# Reading the interface of a minibinder against a YwgA family protein

The target is a YwgA family protein from Desulfitobacterium: MFKGESYLLEILTSVGDIKGRKKFQKIVHLLENKGMEPIYRYKYHHYGPYSSDLQLEIDLLVHKGLVKEEFENGTYSYKITDKGTEFKEKVSAYNNINIDKDLLIKLNEKDASFLELLSTYVFLRDYGRSEDEAKEETLKLKPHLKGYMDKVLSFYRESLLN

The starting design is an 86-residue minibinder: SKKDKELEDLAYIAADFLKGYLQVKGFDVDARYKLKIEKGKKPDLTLEVFAKNPLDPDLKRAARESVAKHVDPNVFNVKIEFLLRN

Predicted structure:
């Protein structure tokens, strides 16, 4: 019952807020890659992997007042509301939520550019690219982010691989 | 009963989410639910969508898919009705 919403609300509870619309997308994608239950379908977009289903659910949670969207310092901030906490508790008995909270915290500490490059690399690996192929193709798709590539590969090996 | 209260809460939430789904897509609709609870049977949940104009078949299909994603068939026997209102 409302499994996707339960995951999104638990994510926001665990980190307090997420600053960026694209960042929220990338965090969920990367958690699913590391073993969170796959809920959303992702396609490649010019800002990296993107799920229209996920965005619709985020927009719906904001529309219903379960998540607060605020514009602050040039970016959007997302936080769970008291109504969202009540909703999460009402449906919690019907859902088995499993989130790697250490990974979630690490991902939320990264900036949007890092997560865009990382999510692009991960997307290509999931679709069967080798490490070298995924690196090369990622840099072709996101040449302006090449300065992040070494840090992204290190993070992938330490936190997402296995 | 306490179980029946939980089922009513979930039924309300399901109807309210279906309404919200259609509203964020730009459609002016209302939604209600009917819940039938019988001992020894899975509850029957009917979600009723009220619109001034017939909704496009592709939109109705998308709405049914959205409900199927949110409402567990192990909890409810779900049916959706699209109705006109003046």
């Amino acid at each position: 019952m409302f499994k996707g919403e339960s995951y999104l609300l638990e994510i926001l509870t665990s980190v307090g807020d997420i600053k960026g619309r694209k960042k929220f997308q990338k965090i969920v994608h990367l958690l699913e890659n590391k073993g969170m239950e796959p809920i959303y379908r992702y396609k490649y977009h010019h800002y990296g992997p993107y799920s229209s289903d996920l965005q619709l659910e985020i927009d719906l949670l904001v529309h219903k007042g379960l998540v607060k969207e605020e514009f602050e310092n040039g970016t959007y901030s997302y936080k769970i509301t008291d109504k969202g906490t009540e909703f999460k508790e009402k449906v919690s008995a019907y859902n088995n939520i499993n989130i790697d909270k250490d990974l979630l915290i690490k991902l939320n500490e990264k900036d949007a550019s890092f997560l865009e490059l990382l999510s692009t690399y991960v997307f290509l690996r999931d679709y069967g690219r080798s490490e070298d192929e995924a690196k090369e193709e990622t840099l072709k798709l996101k040449p302006h982010l090449k300065g992040y590539m070494d840090k992204v590969l290190s993070f992938y090996r330490e936190s997402l691989l296995n | 009963s306490k179980k029946d209260k939980e089922l009513e809460d979930l039924a309300y939430i399901a109807a309210d989410f279906l309404k919200g789904y259609l509203q964020v897509k730009g459609f002016d609709v209302d939604a209600r639910y009917k819940l039938k609870i019988e001992k020894g049977k899975k509850p029957d949940l009917t979600l009723e969508v009220f619109a001034k104009n017939p909704l496009d078949p592709d939109l109705k299909r998308a709405a049914r898919e959205s409900v199927a994603k949110h409402v567990d068939p192990n909890v409810f026997n779900v049916k959706i009705e699209f109705l006109l209102r003046n």

The site combines the target's N-terminal M1 and F2 with hydrophobic L56, L60, F87 and Y94 and polar E5, E57, H63 and K64. The binder meets it with two helices and a loop. All structures and outcomes here come from computer prediction, with no laboratory measurement behind them. Each design is compared with the parent sequence, meaning the best one so far.

## Helix 1 and its surroundings

Binder L10 rests against target M1 and Y94, while K69, in helix 2, forms a salt bridge with target D53. Does L10H+K69F leave the predicted affinity intact?

Result: No, predicted affinity drops, and the binder has no reliable placement. A more polar residue in a hydrophobic patch or the removal of a charge pair could be responsible.

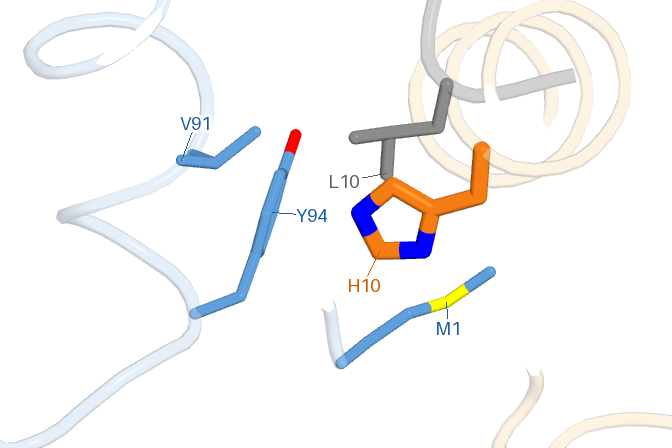
L10H, with the old side chain in gray, the new one in orange, and target M1, V91 and Y94 in blue. In every panel, a dashed line is a polar contact in that particular model; the discussion ignores those that don't recur across predictions.

Binder F17, midway along helix 1, nestles among target F2, E5, L60, L66 and F87. Could F17A give the binder a tighter hold?

Result: No, the computed hold is far looser, with no dependable bound arrangement. Alanine is probably too small to fill this largely hydrophobic pocket.

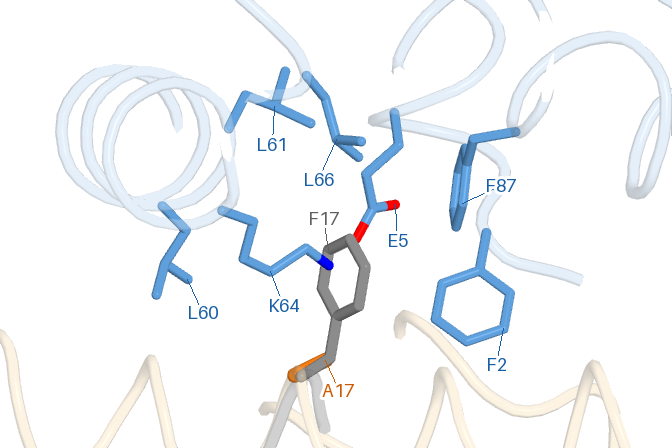
F17A among target F2, E5, L60, L66 and F87.

A turn further along, binder G20 grazes target L60 and H63, and binder Y21 leans on target L56. Would G20I+Y21N bind any differently from the parent sequence?

Result: Yes, it is predicted to bind far more weakly, and its position is uncertain. Isoleucine may crowd a close approach to the target, while asparagine offers less packing surface than tyrosine.

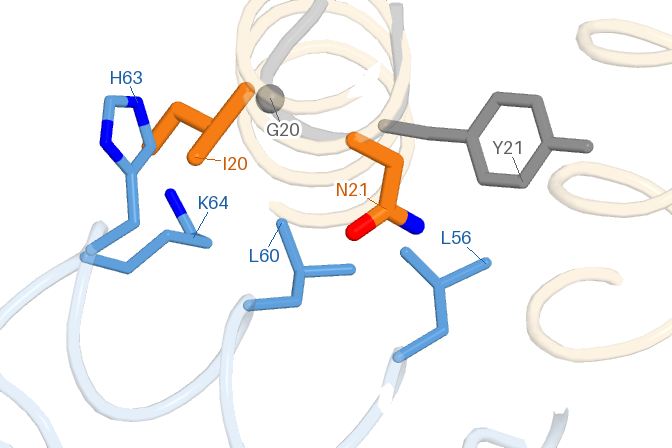
G20I+Y21N laid onto the parent's pose, near target L56, L60, H63 and K64.

Binder A14, also in helix 1, only brushes target F2, much as G20 brushes target L60 and H63. Is A14Y+G20Y a weaker or stronger partner?

Result: Far weaker, the prediction suggests, with no convincing fit. Large rings may lack room here, although neither substitution is tested alone.

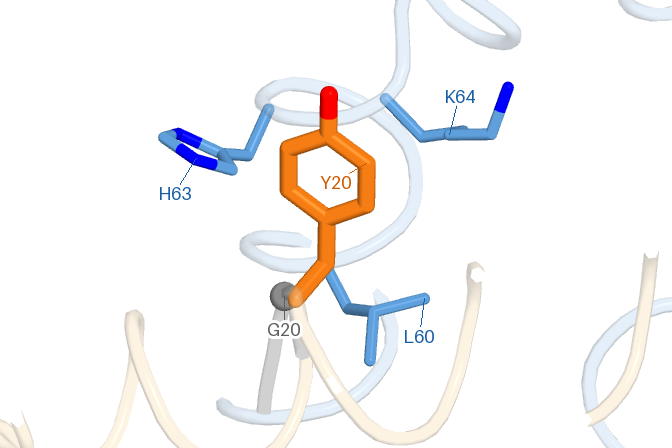
G20Y beside target L60, H63 and K64.

## Around the target's N-terminus

Binder H70, in helix 2, lies against target F2, shares a backbone hydrogen bond with it, and hydrogen-bonds to target E5 and E57. Does H70R leave the predicted affinity unchanged?

Result: No, predicted affinity actually increases. R70 keeps the contacts with target F2, packs against E5 and forms salt bridges with both glutamates. A long, positively charged side chain likely suits this acidic pair better than a mostly neutral histidine. H70R joins the parent sequence.

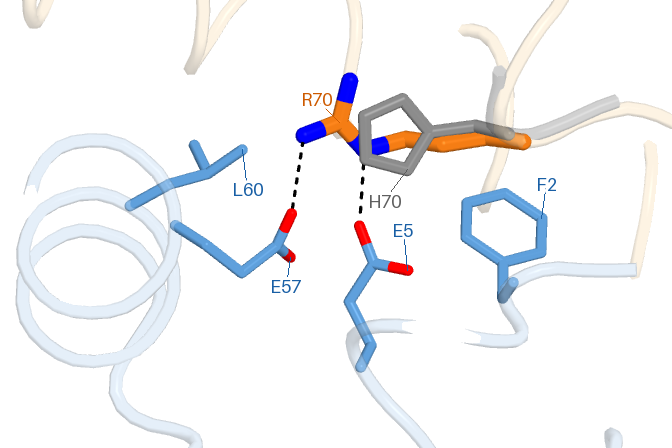
H70R with target F2, E5, E57 and L60.

Binder I13, in helix 1, touches target F2 and F87, and F76, in the binder's loop, touches target M1. Could I13K+F76L tighten the hold?

Result: No, the modelled hold is much looser, and the new contacts cannot be read with confidence. Placing a charge between aromatic rings is probably costly, and the smaller leucine may also cover target M1 less well.

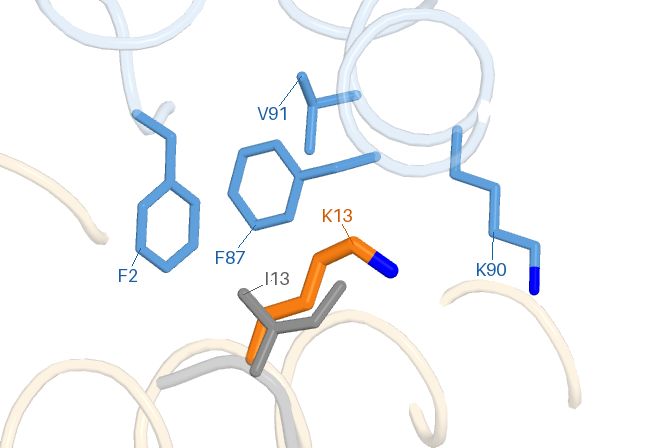
I13K near target F2, F87, K90 and V91.

Binder L10 contacts target M1 and Y94, while R70 engages target F2, E5 and E57. Would L10A+R70K bind any differently from the parent sequence?

Result: Yes, far more weakly in the prediction. K70 makes the same kinds of contact as arginine, but A10 no longer reaches target M1, and the salt bridge from binder D16 to target K64 disappears. Lost packing at position 10 is a plausible cause, though a cost from lysine cannot be excluded.

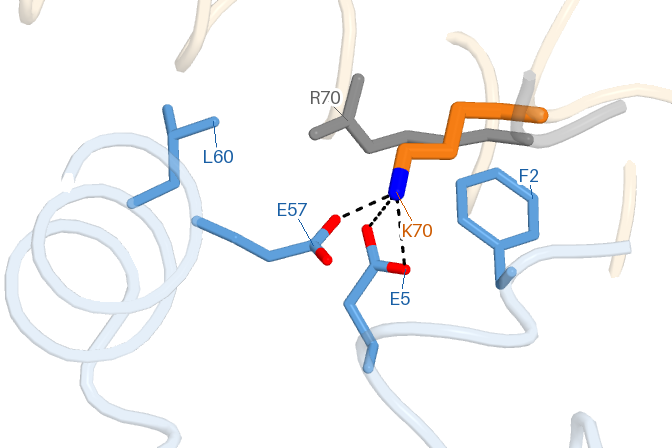
R70K with target F2, E5, E57 and L60.

## Along the target helix bearing H63 and K64

Binder D16, in helix 1, pairs with target K64, and neighboring F17 fills the pocket around target F2, L60 and F87. Is D16W+F17W a weaker or stronger partner?

Result: Much weaker, as computed. W16 lies against target K64, L66 and F87, without the salt bridge. W17 touches target F2 and L60 and hydrogen-bonds to E5, but loses F87. Two adjacent tryptophans may be too bulky for the helix to seat well.

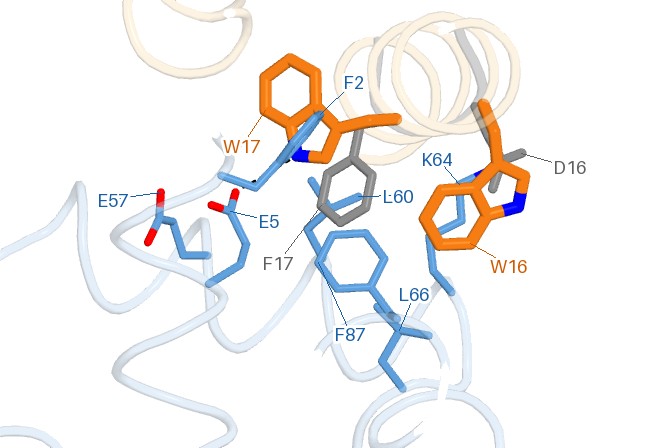
D16W+F17W among target F2, E5, L60, K64, L66 and F87.

Binder V24, late in helix 1, sits against target L60 and H63, and loop residue V71 meets target M1. Could V24A+V71M give a tighter hold?

Result: No, a far looser hold is predicted. M71 reaches both target M1 and F2, but A24 makes no lasting contact, and binder Y21 and Q23 lose their links to target L56 and H63. This end of the helix may need the support that valine supplies.

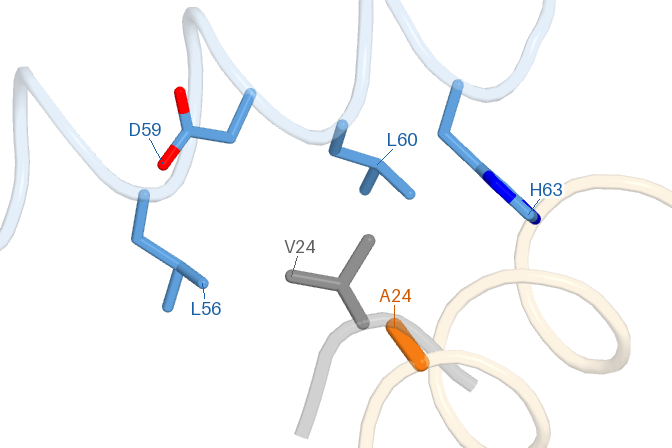
V24A facing target L56, D59, L60 and H63.

Next door, binder Q23 hydrogen-bonds to target H63. Would Q23V bind any differently from the parent sequence?

Result: Yes, it is expected to bind more weakly. V23 only skims target H63. Its short, nonpolar side chain cannot make the hydrogen bond, which probably explains the decline.

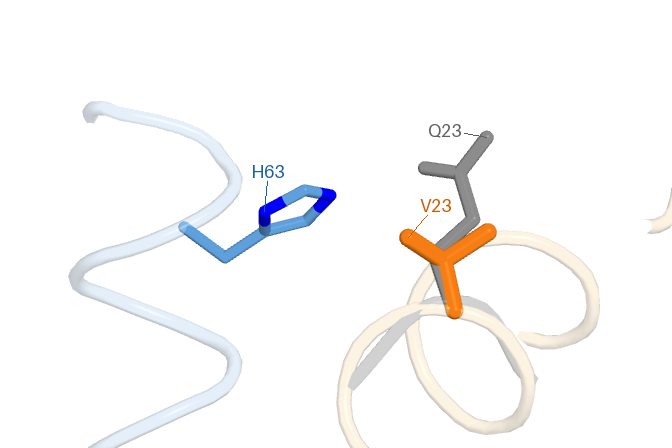
Q23V beside target H63.

## Across the binder's helices and sheet

Binder E6, early in helix 1, has only glancing contact with target Y94, while R70 bridges target E5 and E57 and bonds to the backbone of F2. Is E6M+R70L a weaker or stronger partner?

Result: Far weaker, according to the prediction. M6 settles against target Y94 and L70 still touches target F2, but the salt bridges and backbone bond at position 70 are gone. The added packing apparently cannot make up for those polar links.

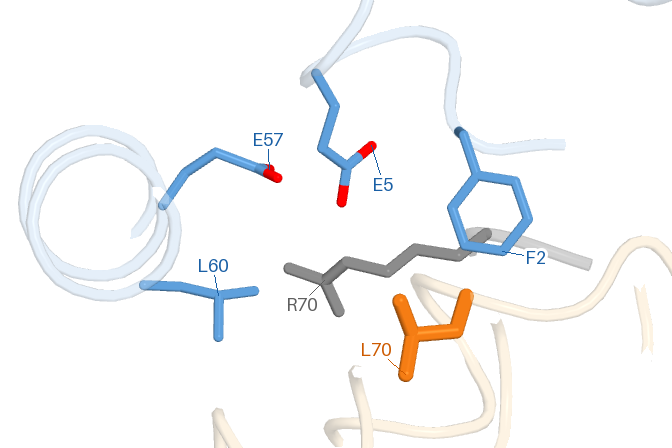
R70L with target F2, E5, E57 and L60.

Binder D44, in strand 2, has no consistent contact with the target. Does D44E leave the predicted affinity intact?

Result: Yes, predicted affinity is about the same. E44 also stays out of the interface, so a change that preserves its charge presumably matters little. The parent sequence keeps D44.

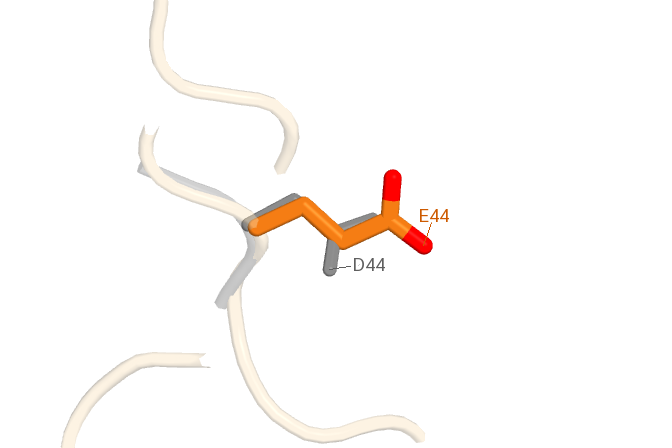
D44E, with no target residue close enough to be drawn.

Binder F17 occupies the pocket by target F2, L60 and F87, and R70 pairs with target E5 and E57. Could F17D+R70Y tighten the hold?

Result: No, the computed hold is far looser, and no trustworthy placement emerges. Aspartate would bring negative charge into a hydrophobic pocket near target E5, while tyrosine removes the positive charge facing the glutamates. Either could hurt.

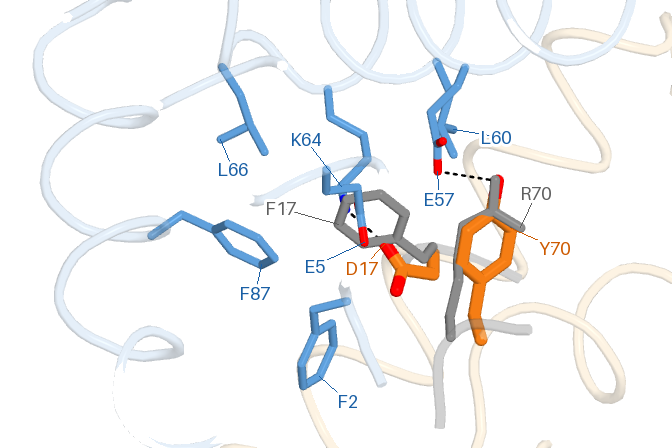
F17D+R70Y among target F2, E5, E57, L60 and F87.

## The hydrophobic face of helix 1 and its rim

Binder L10 spans target M1 and Y94. Would L10Y bind any differently from the parent sequence?

Result: Yes, more weakly as modelled. Y10 touches target M1 and F2 but leaves Y94, and binder V71 and V75 lose contact with target M1 and Y94, respectively. The larger ring may disturb the packing of the nearby loop.

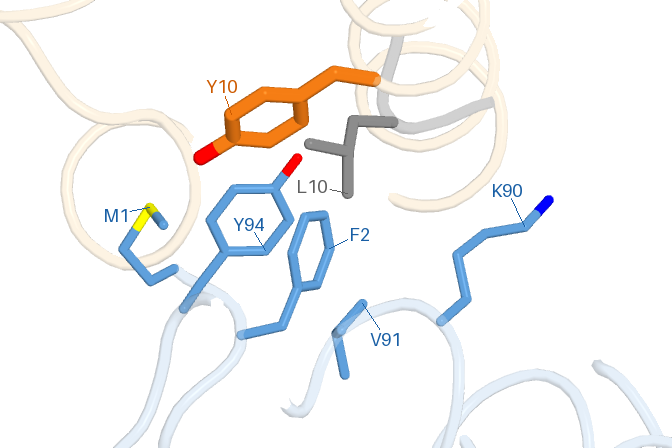
L10Y near target M1, F2, V91 and Y94.

Binder D16 forms a salt bridge with target K64 at the pocket's edge. Is D16Y a weaker or stronger partner?

Result: Weaker, the prediction indicates. Y16 lies along target K64 and hydrogen-bonds to its backbone, but these contacts seem a poor exchange for the charge pair.

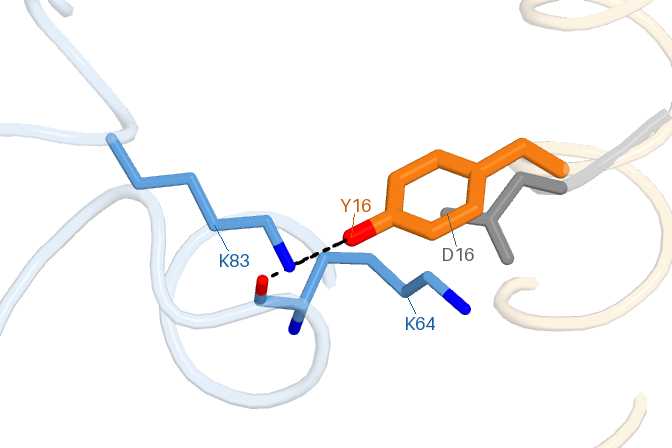
D16Y with target K64 and K83.

In the parent sequence, binder F17 contacts target F2, E5, L60, L61, K64, L66 and F87. Is F17L a weaker or stronger partner?

Result: Far stronger, the prediction indicates. L17 retains target F2, E5, L60 and F87, and binder A14 now rests against target F2. Leucine touches less of the target, so the contacts alone do not explain the gain. It may fill the pocket with less crowding than a rigid ring. F17L joins H70R in the parent sequence.

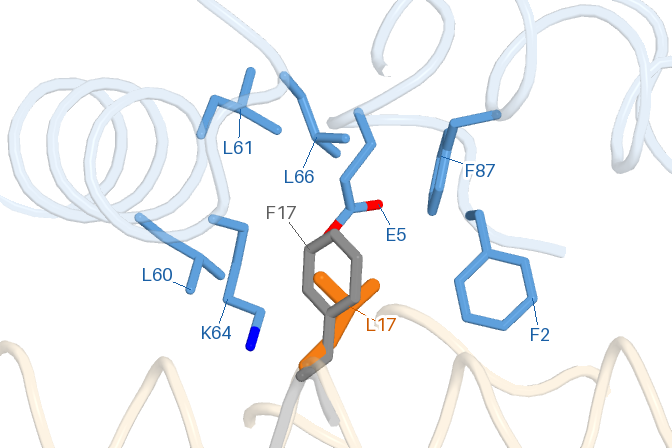
F17L among target F2, E5, L60, L66 and F87.

Binder Q23 hydrogen-bonds to target H63, while binder S66, in helix 2, makes no lasting target contact. Does Q23E+S66F leave the predicted affinity unchanged?

Result: No, predicted affinity increases. E23 keeps the hydrogen bond and also packs against target H63, and F66 reaches target L60, although binder K69 loses its salt bridge to target D53. Either the closer fit at the histidine or the added hydrophobic cover could account for the gain. Both substitutions are carried forward.

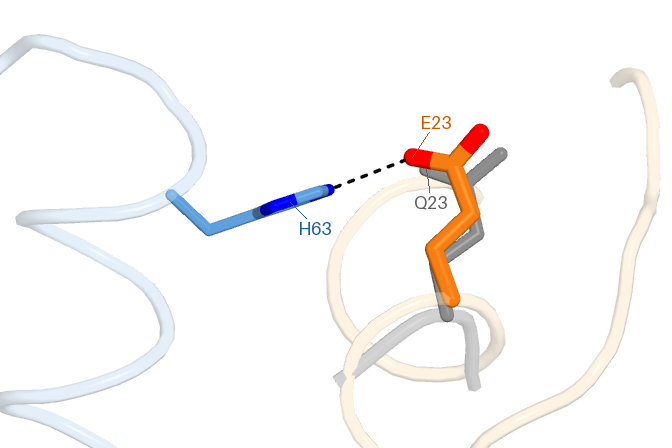
Q23E beside target H63.

## What this target wants from a binder

The best design overall carries F17L+Q23E+S66F+H70R and has a confidently modelled interface, with far stronger predicted binding than the start.

Its sequence is: SKKDKELEDLAYIAADLLKGYLEVKGFDVDARYKLKIEKGKKPDLTLEVFAKNPLDPDLKRAAREFVAKRVDPNVFNVKIEFLLRN

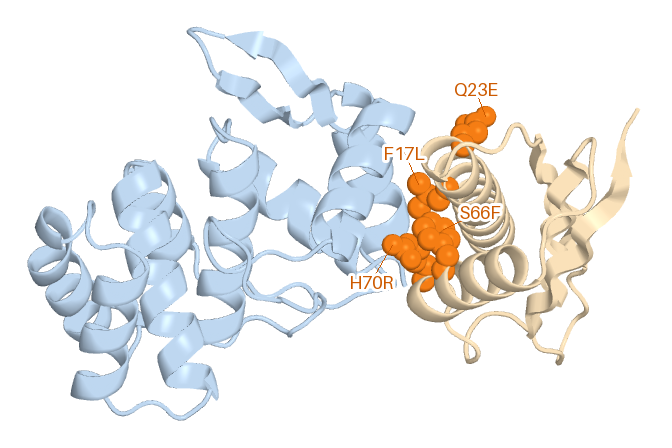
The final complex, with the target in pale blue, the binder in pale orange, and side chains that differ from the start as orange spheres.

The predictions favor an aliphatic stripe along binder helix 1. L10, I13 and L17 cover the surface formed by target M1, F2, L60, F87 and Y94. Size matters: leucine outperforms tyrosine at position 10, and at position 17 it outperforms phenylalanine, which in turn outperforms alanine. Binder Y21 and V24 extend the stripe toward target L56 and H63, F66 covers target L60, and loop residues V71, V75 and F76 gather around target M1.

Around this core, the predictions favor matched polar partners: arginine at binder position 70 for target E5 and E57, aspartate at 16 for target K64, and glutamate or glutamine at 23 for target H63.

They disfavor giving up the salt bridge at binder position 16 or the hydrogen bond at 23. Designs with charge at 13 or 17, bulk at 14 and 20, tryptophans at 16 and 17, or alanine at 10 or 24 also fare poorly, though these warnings come from paired substitutions and are less certain for any single position.